Q: The target is NAD(P)H-dependent oxidoreductase subunit E from Dehalococcoidia bacterium, possibly just one domain of it. Its sequence: MERVEMMTTVAVDKADEIVDKYEGKSNALIQILLEIQHEDRWLSKEVLTRVGERLATPLSQIYQIATFYKAFSLAPRGQHMVTACMGR
The starting binder is a nanobody, and each chain is numbered straight along the sequence shown: QVQLQESGGGLVQAGGSLRLSCAASGSSLSTYLVGWYRQAPGKQRELVAVIKGERTYYADSVKGRFTISRDNAKNTVYLQMDSLRPEDTAVYYCNALDTSGRGKSYWGQGTQVTVSS

Folding the sequences together gives this model.
Amino acid sequence: MERVEMMTTVAVDKADEIVDKYEGKSNALIQILLEIQHEDRWLSKEVLTRVGERLATPLSQIYQIATFYKAFSLAPRGQHMVTACMGR
Amino acid sequence: QVQLQESGGGLVQAGGSLRLSCAASGSSLSTYLVGWYRQAPGKQRELVAVIKGERTYYADSVKGRFTISRDNAKNTVYLQMDSLRPEDTAVYYCNALDTSGRGKSYWGQGTQVTVSS
Repeated sequence: MERVEMMTTVAVDKADEIVDKYEGKSNALIQILLEIQHEDRWLSKEVLTRVGERLATPLSQIYQIATFYKAFSLAPRGQHMVTACMGR
Repeated sequence: QVQLQESGGGLVQAGGSLRLSCAASGSSLSTYLVGWYRQAPGKQRELVAVIKGERTYYADSVKGRFTISRDNAKNTVYLQMDSLRPEDTAVYYCNALDTSGRGKSYWGQGTQVTVSS
């Protein structure tokens, strides 16, 4: 639990640094997501939520954009609870 | 490096149409994520539409009215704007984003669109 919490905090802190690099401007959303994914290898809900807060952009719009560009990964690899429709 | 030149802006009455062009030189746009943004006075520049390969995305405020497209032979991306409204008045900017790694972004100088009622 502490390790997972620490990893989440580190990922959110890195996302904040990247957002700061672009001065929190919503016109850099796609560029911000690309840089975050380059660092973290995927885009977690916690990170996307924080980016949406910083850019004053609804999370629904962020997900629409993130799913538009197929190179974005919205789930960790392996036994994804999510998405792989393990129990959809 | 890519250089972008927007054109096609102007004054049009509400309900009218315009087609904006973003012509590129220096590099092919085919590998870039290309977007149209707009900025009204006193507001942030906002995303309007994006194209990468065959995939497109539109902001909710323009869905059904605007169409983004690409002509690779002319190295040009277009924004067809139909059913224009006064609130579409803005400077429209083209952006090309290199999606390979740390993504460098290139902006044009913008073209003014003014929609009168």
Where does the binder sit?

A: On a patch built mostly from helical residues, with a loop at its edge. The target's I30, L34, I65 and F68 give it a greasy character, Q31, H38, Q61 and Q64 add polar groups, and the loop brings N27, Y69 and K70. In the starting model, the binder's L33 and V50 pack on I30 and F68, while L97 lies against I30, Q31 and L34. Y57 covers Q64, I65 and F68 and hydrogen-bonds to Q61. Every structure and every binding outcome here comes from computation; none was measured in a laboratory.

Q: Start with CDR2. Weaker or stronger: the binder with R55Y and Y57F?

A: Weaker, by prediction. In the starting design, R55 packs on the target's F68 and K70, with its positive charge near K70's, and Y57 bonds to Q61. The model gives no reliable placement for Y55 or F57, so the contacts don't explain the drop, and the two edits can't be separated. Neither is kept.

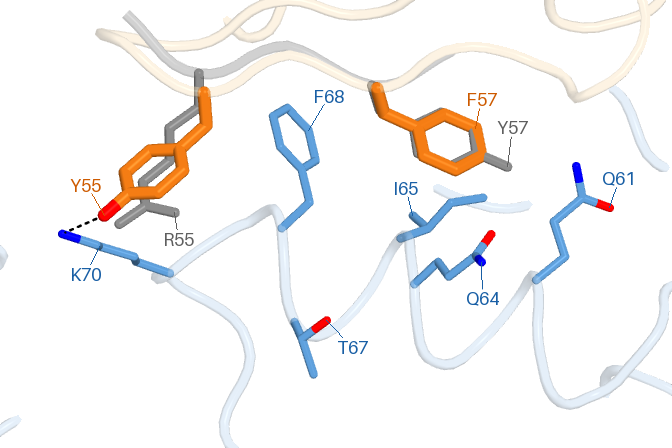
R55Y and Y57F near target residues Q61, Q64, I65, F68 and K70, with the old side chains in gray, the new ones in orange and the target's in blue. Throughout, dashed lines are the polar contacts of just the one model drawn; only those that persist from model to model count as bonds in the text.

Q: May I ask you to tell me whether the variant with K52R in CDR2 and R102K in CDR3 binds the target less or more avidly than the running best?

A: Less avidly, the model predicts. K52 packs on the target's Y69 and R102 on its H38. Both edits keep the positive charge and change only the side chain's shape and length. The variant's pose is too uncertain to show what is lost, so the cause stays open. The starting design remains the running best.

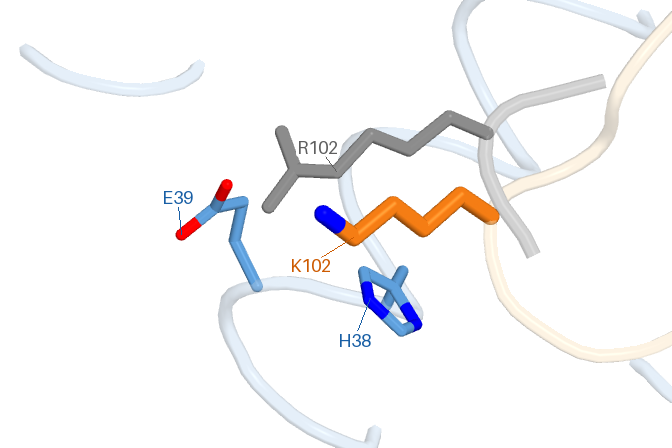
R102K beside target residues H38 and E39.

Q: Tag the Y57G variant with one of: better, worse, tie.

A: Worse, and by a large predicted margin. Y57 lies over the target's Q64, I65 and F68 and hydrogen-bonds to Q61. Glycine has no side chain to do either job. That is the likely reason for the fall, though the variant's own pose isn't trustworthy enough to confirm it. Y57 stays.

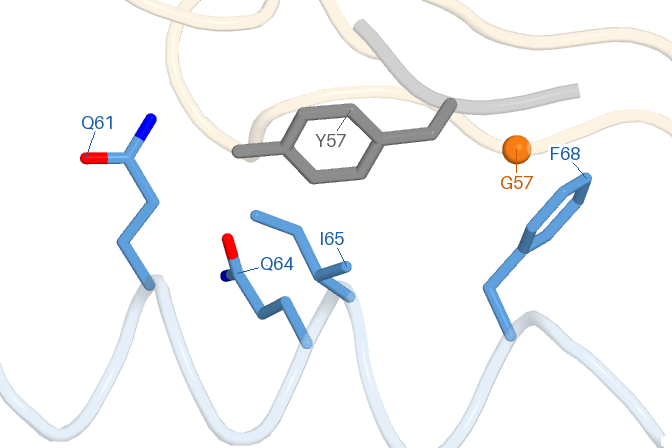
Y57G beside target residues Q61, Q64, I65 and F68.

Q: So if I introduce R55F, does binding go down?

A: Yes, it drops steeply in the predictions. R55 packs on F68 and K70 of the target. Phenylalanine would remove the like charge near K70 and offer a ring to F68, which sounds helpful, yet the predicted result is poor. With no dependable pose for F55, the contacts can't say why. R55 stays.

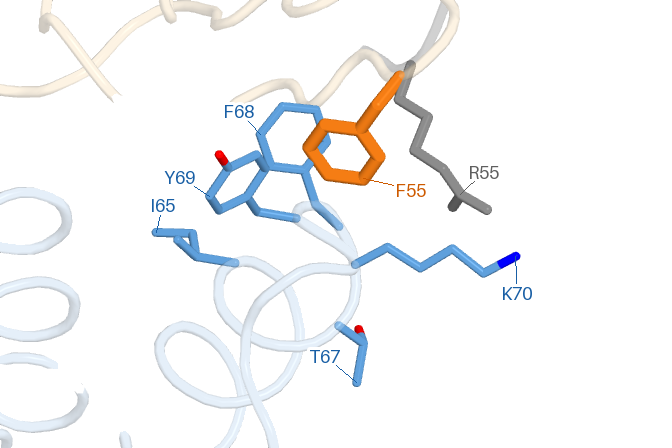
R55F, laid onto the earlier design's pose, near target residues I65, F68, Y69 and K70.

Q: True or false: with L97H and G103T, both in CDR3, the binder no longer binds the target as well as the running best?

A: True, it is predicted to bind far less well. L97 packs on the target's I30, Q31 and L34, and G103 makes a hydrogen bond to Q31 through its backbone. Histidine is more polar than leucine, which may suit the greasy I30 and L34 poorly. That is only an inference: the pose is unreliable and the edits came together. Both are dropped.

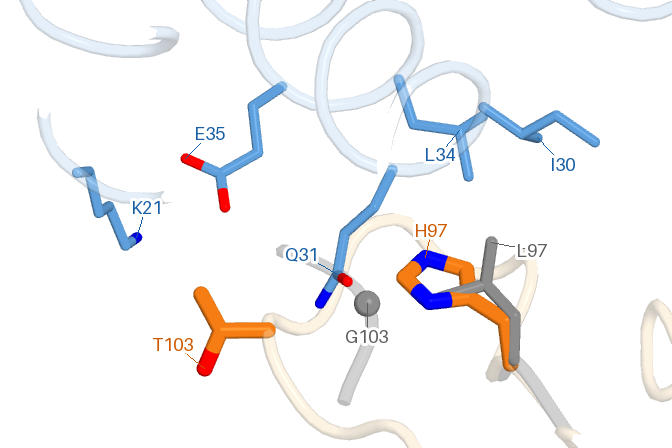
L97H and G103T, laid onto the earlier design's pose, near target residues I30, Q31, L34 and E35.

Q: Weaker or stronger: the binder with G103Y?

A: Stronger, according to the model. The backbone hydrogen bond to the target's Q31 survives, and the new side chain packs on L34, E35 and H38, where glycine had nothing to offer. The added contact surface probably accounts for the gain. Y103 is carried forward into the running best.

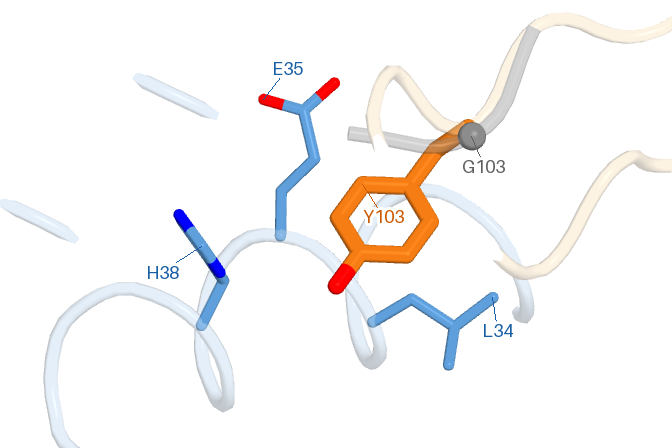
G103Y against target residues L34, E35 and H38.

Q: May I ask you to tell me whether the variant with K52G and Y103L binds the target less or more avidly than the running best?

A: Less avidly, and the predicted loss is large. K52 packs on the target's Y69, and Y103 on L34, E35 and H38. The edits trade a long side chain for none and an aromatic one for a smaller greasy one. No trustworthy pose shows which matters more, so the blame can't be divided here. K52 and Y103 stay.

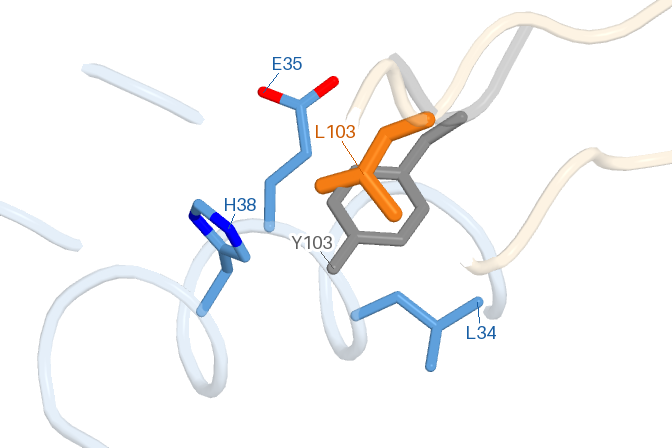
Y103L against target residues L34, E35 and H38.

Q: Tag the variant with T56M in CDR2 and G101Y in CDR3 with one of: better, worse, tie.

A: Tie, in the predictions. T56 only grazes the target's F68, and M56 does the same. G101 has no lasting contact, and neither does Y101. The side chain of R55 gains a hydrogen bond to F68's backbone, but that doesn't shift the ranking. Larger side chains that find no new target surface would be expected to add little. The running best is unchanged.

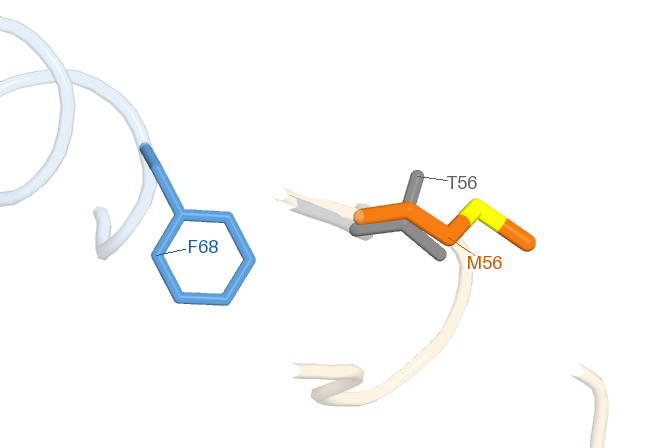
T56M beside target residue F68.

Q: So if I introduce T56M alone, does binding go down?

A: No, it holds steady in the model. Methionine is longer and greasier than threonine, but at this position it makes the same glancing contact with the target's F68. With the contact unchanged, an even result is unsurprising. T56 stays for now.

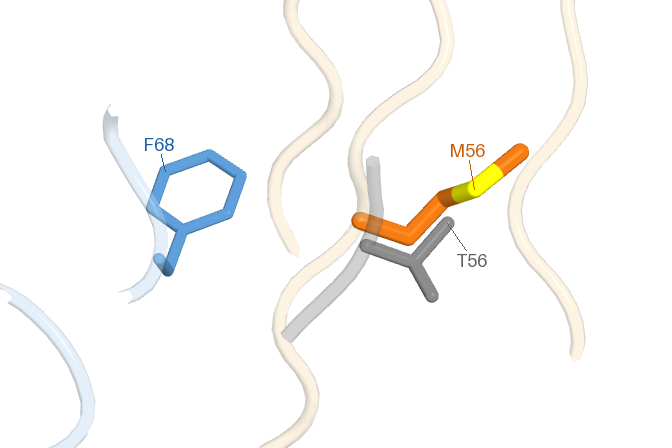
T56M beside target residue F68, as a single edit.

Q: True or false: with K52G, the binder no longer binds the target as well as the running best?

A: False; it is predicted to bind just as well. That is surprising, because contacts are lost: K52's packing on the target's Y69 gives way to a light touch on F68, L33 no longer packs on I30, and T99 loses its hydrogen bond to Y69. The contacts don't explain the tie, but K52's side chain looks dispensable here. K52 is kept all the same.

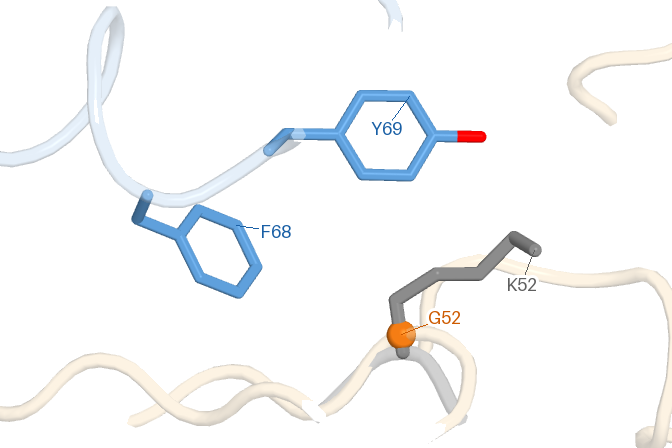
K52G beside target residues F68 and Y69.

Q: Weaker or stronger: the binder with Y103I and K104L, neighbours in CDR3?

A: Weaker, the model predicts. I103 still packs on the target's L34 and E35, and on Q31, but the backbone hydrogen bond to Q31 and the contact with H38 are gone. K104's slight touch on Q31 vanishes with L104, and L97 loses L34. New contacts from R45 to N27 and from R55 to F68's backbone don't make up for it. Isoleucine's smaller, non-aromatic side chain may be part of the cause, but the edits are paired. Neither is kept.

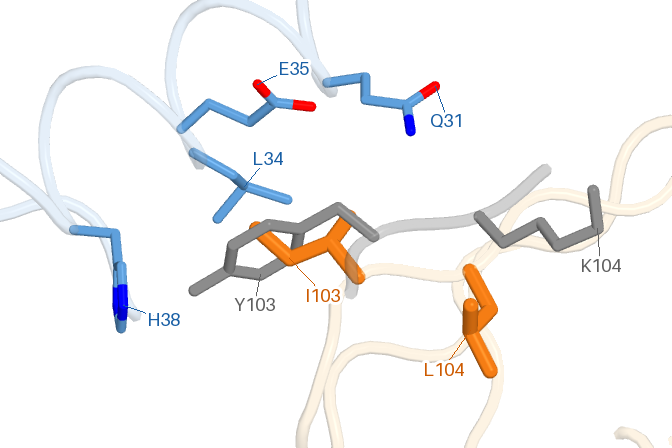
Y103I and K104L near target residues Q31, L34, E35 and H38.

Q: May I ask you to tell me whether the Y103L variant binds the target less or more avidly than the running best?

A: Less avidly, by prediction. This is a single edit, so the loss belongs to position 103. L103 keeps the backbone hydrogen bond to the target's Q31 and the packing on L34 and E35, but it no longer reaches H38. Losing the larger aromatic side chain, and H38 with it, is the likely cost. Y103 stays.

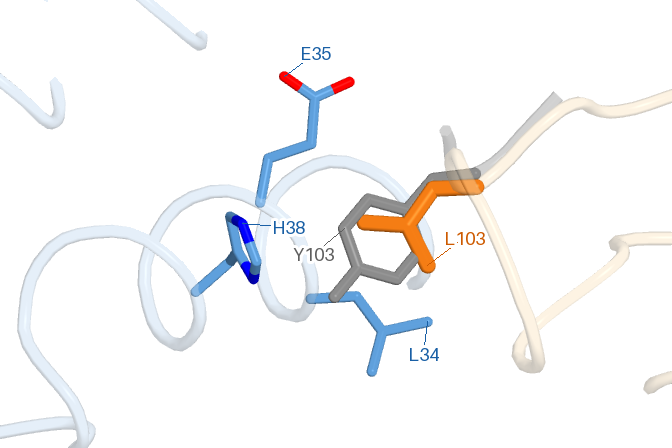
Y103L against target residues L34, E35 and H38, as a single edit.

Q: Tag the variant with L33I in CDR1 and T99D in CDR3 with one of: better, worse, tie.

A: Tie, as modelled. I33 packs on the target's I30 and Y69 just as L33 does, and D99 keeps T99's packing on L34 and Y69 and its hydrogen bond to Y69. Isoleucine and leucine are similar in size and greasiness, so the even result fits. R55's charge also no longer sits close to K70, with no visible benefit. Neither edit is adopted.

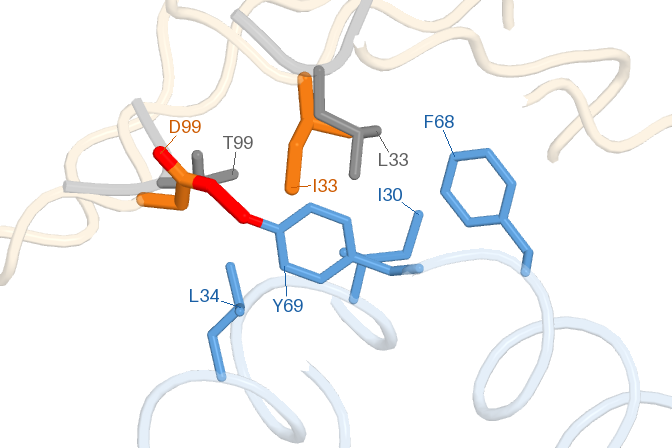
L33I and T99D near target residues I30, L34, F68 and Y69.

Q: So if I introduce R55E in CDR2 and R102P in CDR3, does binding go down?

A: No, it goes up, and the predicted gain is large. R55 packs on the target's F68 and K70 with like charges close together. E55 keeps that packing, brings a negative charge to K70, and its side chain hydrogen-bonds to K70's backbone. R102 has no steady contact in the running best, and P102 only brushes Y22 and E35. The charge reversal is a plausible source of the gain, but the two edits aren't separated. Both are carried forward.

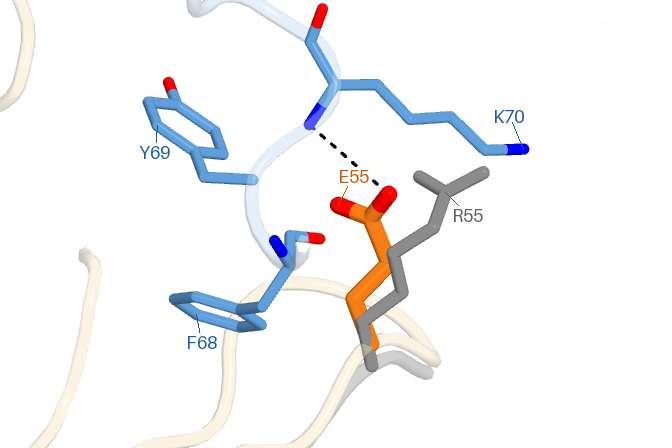
R55E beside target residues F68, Y69 and K70.

Q: True or false: with Y57F, the binder no longer binds the target as well as the running best?

A: False; the model has it binding just as well. F57 keeps the packing on the target's Q64, I65 and F68 and loses only the hydrogen bond to Q61. Elsewhere, S105 gains one to Q31, which may help to balance the loss. The ring seems to matter more than its hydroxyl. Y57 stays.

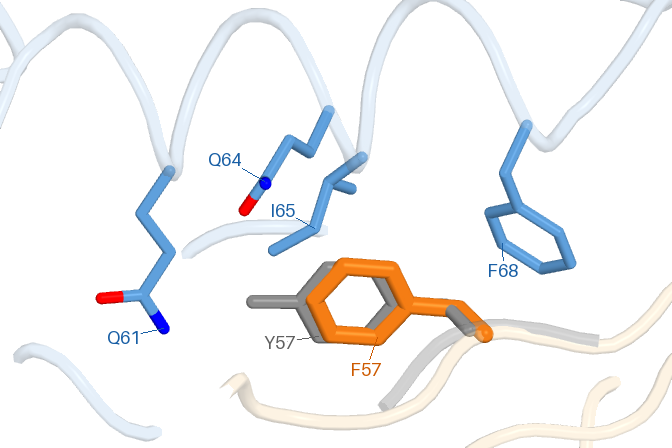
Y57F beside target residues Q61, Q64, I65 and F68.

Q: Weaker or stronger: the binder with Y57K and L97Y?

A: Weaker, by a wide predicted margin. Y57 covers Q64, I65 and F68 of the target, and L97 packs on I30, Q31 and L34. Lysine puts a charge where a ring faced I65 and F68, which is a likely penalty. L97Y may contribute too, and the uncertain pose can't settle it. Both edits are dropped.

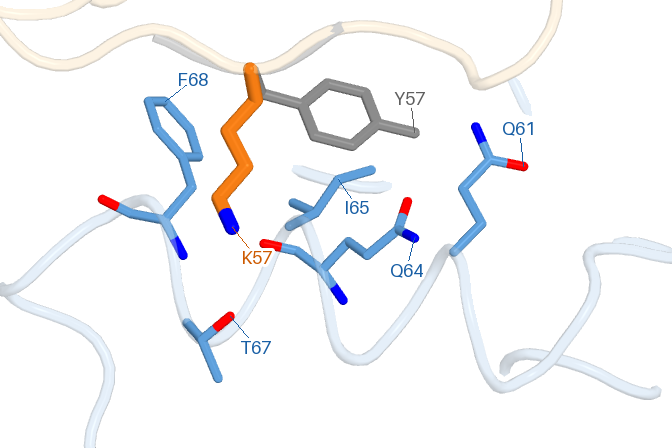
Y57K, laid onto the earlier design's pose, near target residues Q61, Q64, I65 and F68.

Q: May I ask you to tell me whether T56M and G101Y, now added to the design with E55, P102 and Y103, make it bind the target less or more avidly than the running best?

A: More avidly, the predictions say, though the same pair made no difference before E55 and P102 were in place. M56 still only skims the target's F68. Y101 now packs on H38, where G101 has no steady contact, and Y103 gains a hydrogen bond to H38, while T99 loses L34. The new contacts at H38 probably matter, but the pair isn't split on this background. M56 and Y101 are carried forward.

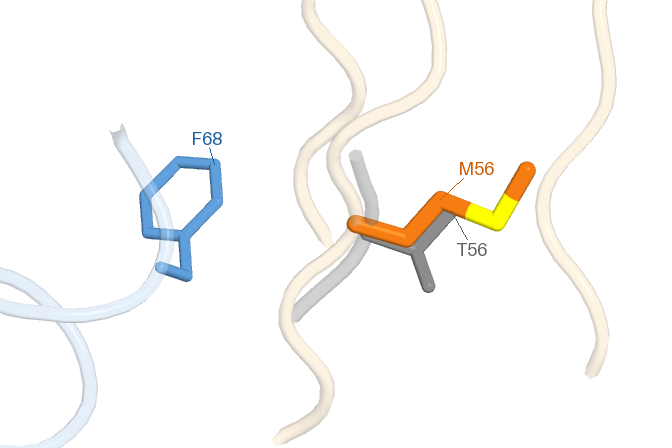
T56M beside target residue F68, in the design with E55, P102 and Y103.

Q: Tag the variant with M56T and Y103I with one of: better, worse, tie.

A: Worse, by prediction. T56 touches the target's F68 as lightly as M56 does. I103 keeps the backbone hydrogen bond to Q31 and packs on Q31, L34 and E35, but loses both the packing on H38 and the hydrogen bond to it. T99 regains L34, which isn't enough. Losing H38 is the likelier cause, though the edits are paired. Neither is kept.

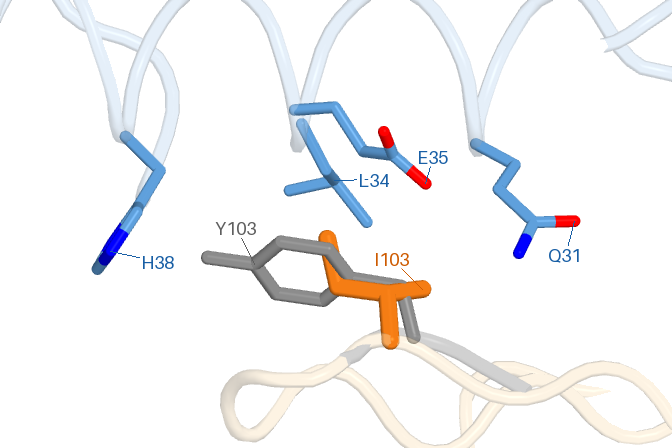
Y103I near target residues Q31, L34, E35 and H38.

Q: Which design stands as the overall best?

A: The one carrying R55E, T56M, G101Y, R102P and G103Y, predicted to bind far better than the start: QVQLQESGGGLVQAGGSLRLSCAASGSSLSTYLVGWYRQAPGKQRELVAVIKGEEMYYADSVKGRFTISRDNAKNTVYLQMDSLRPEDTAVYYCNALDTSYPYKSYWGQGTQVTVSS

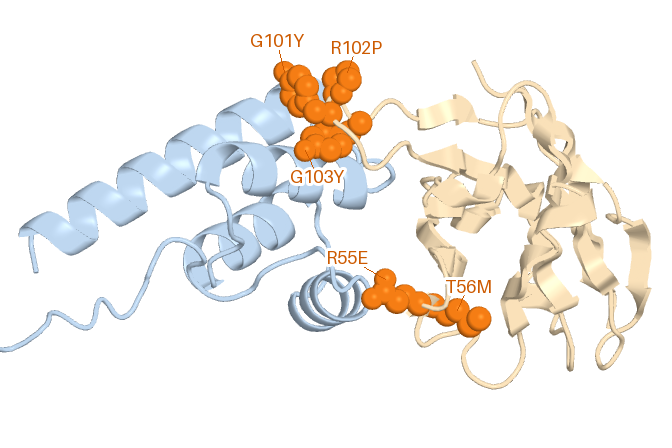
The whole final complex, with the target in pale blue, the binder in pale orange, and the side chains that differ from the start as orange spheres.

Q: So what does this target want from a binder?

A: The predictions favor an aromatic side chain at 57, over the target's Q64, I65 and F68. Tyrosine and phenylalanine rank evenly there, and glycine is to be avoided. Lysine fared badly too, though alongside L97Y.

At 103 they favor tyrosine, which reaches L34, E35 and H38. Leucine alone is worse, and isoleucine did poorly in both of its pairings.

At 55, beside K70, they favor glutamate, with the caution that it arrived together with P102. Phenylalanine is best avoided, and tyrosine fared poorly in a pair.

At 97, leucine suits the greasy surface of I30 and L34. Histidine and tyrosine both appeared in much weaker variants, but never alone. At 33, a medium-sized greasy residue fits, and isoleucine was tolerated alongside T99D.

Y101 seems useful once it reaches H38, though its gain came with M56, which did nothing by itself in an earlier background. Position 52 is forgiving: glycine alone cost nothing, so effort is better spent elsewhere.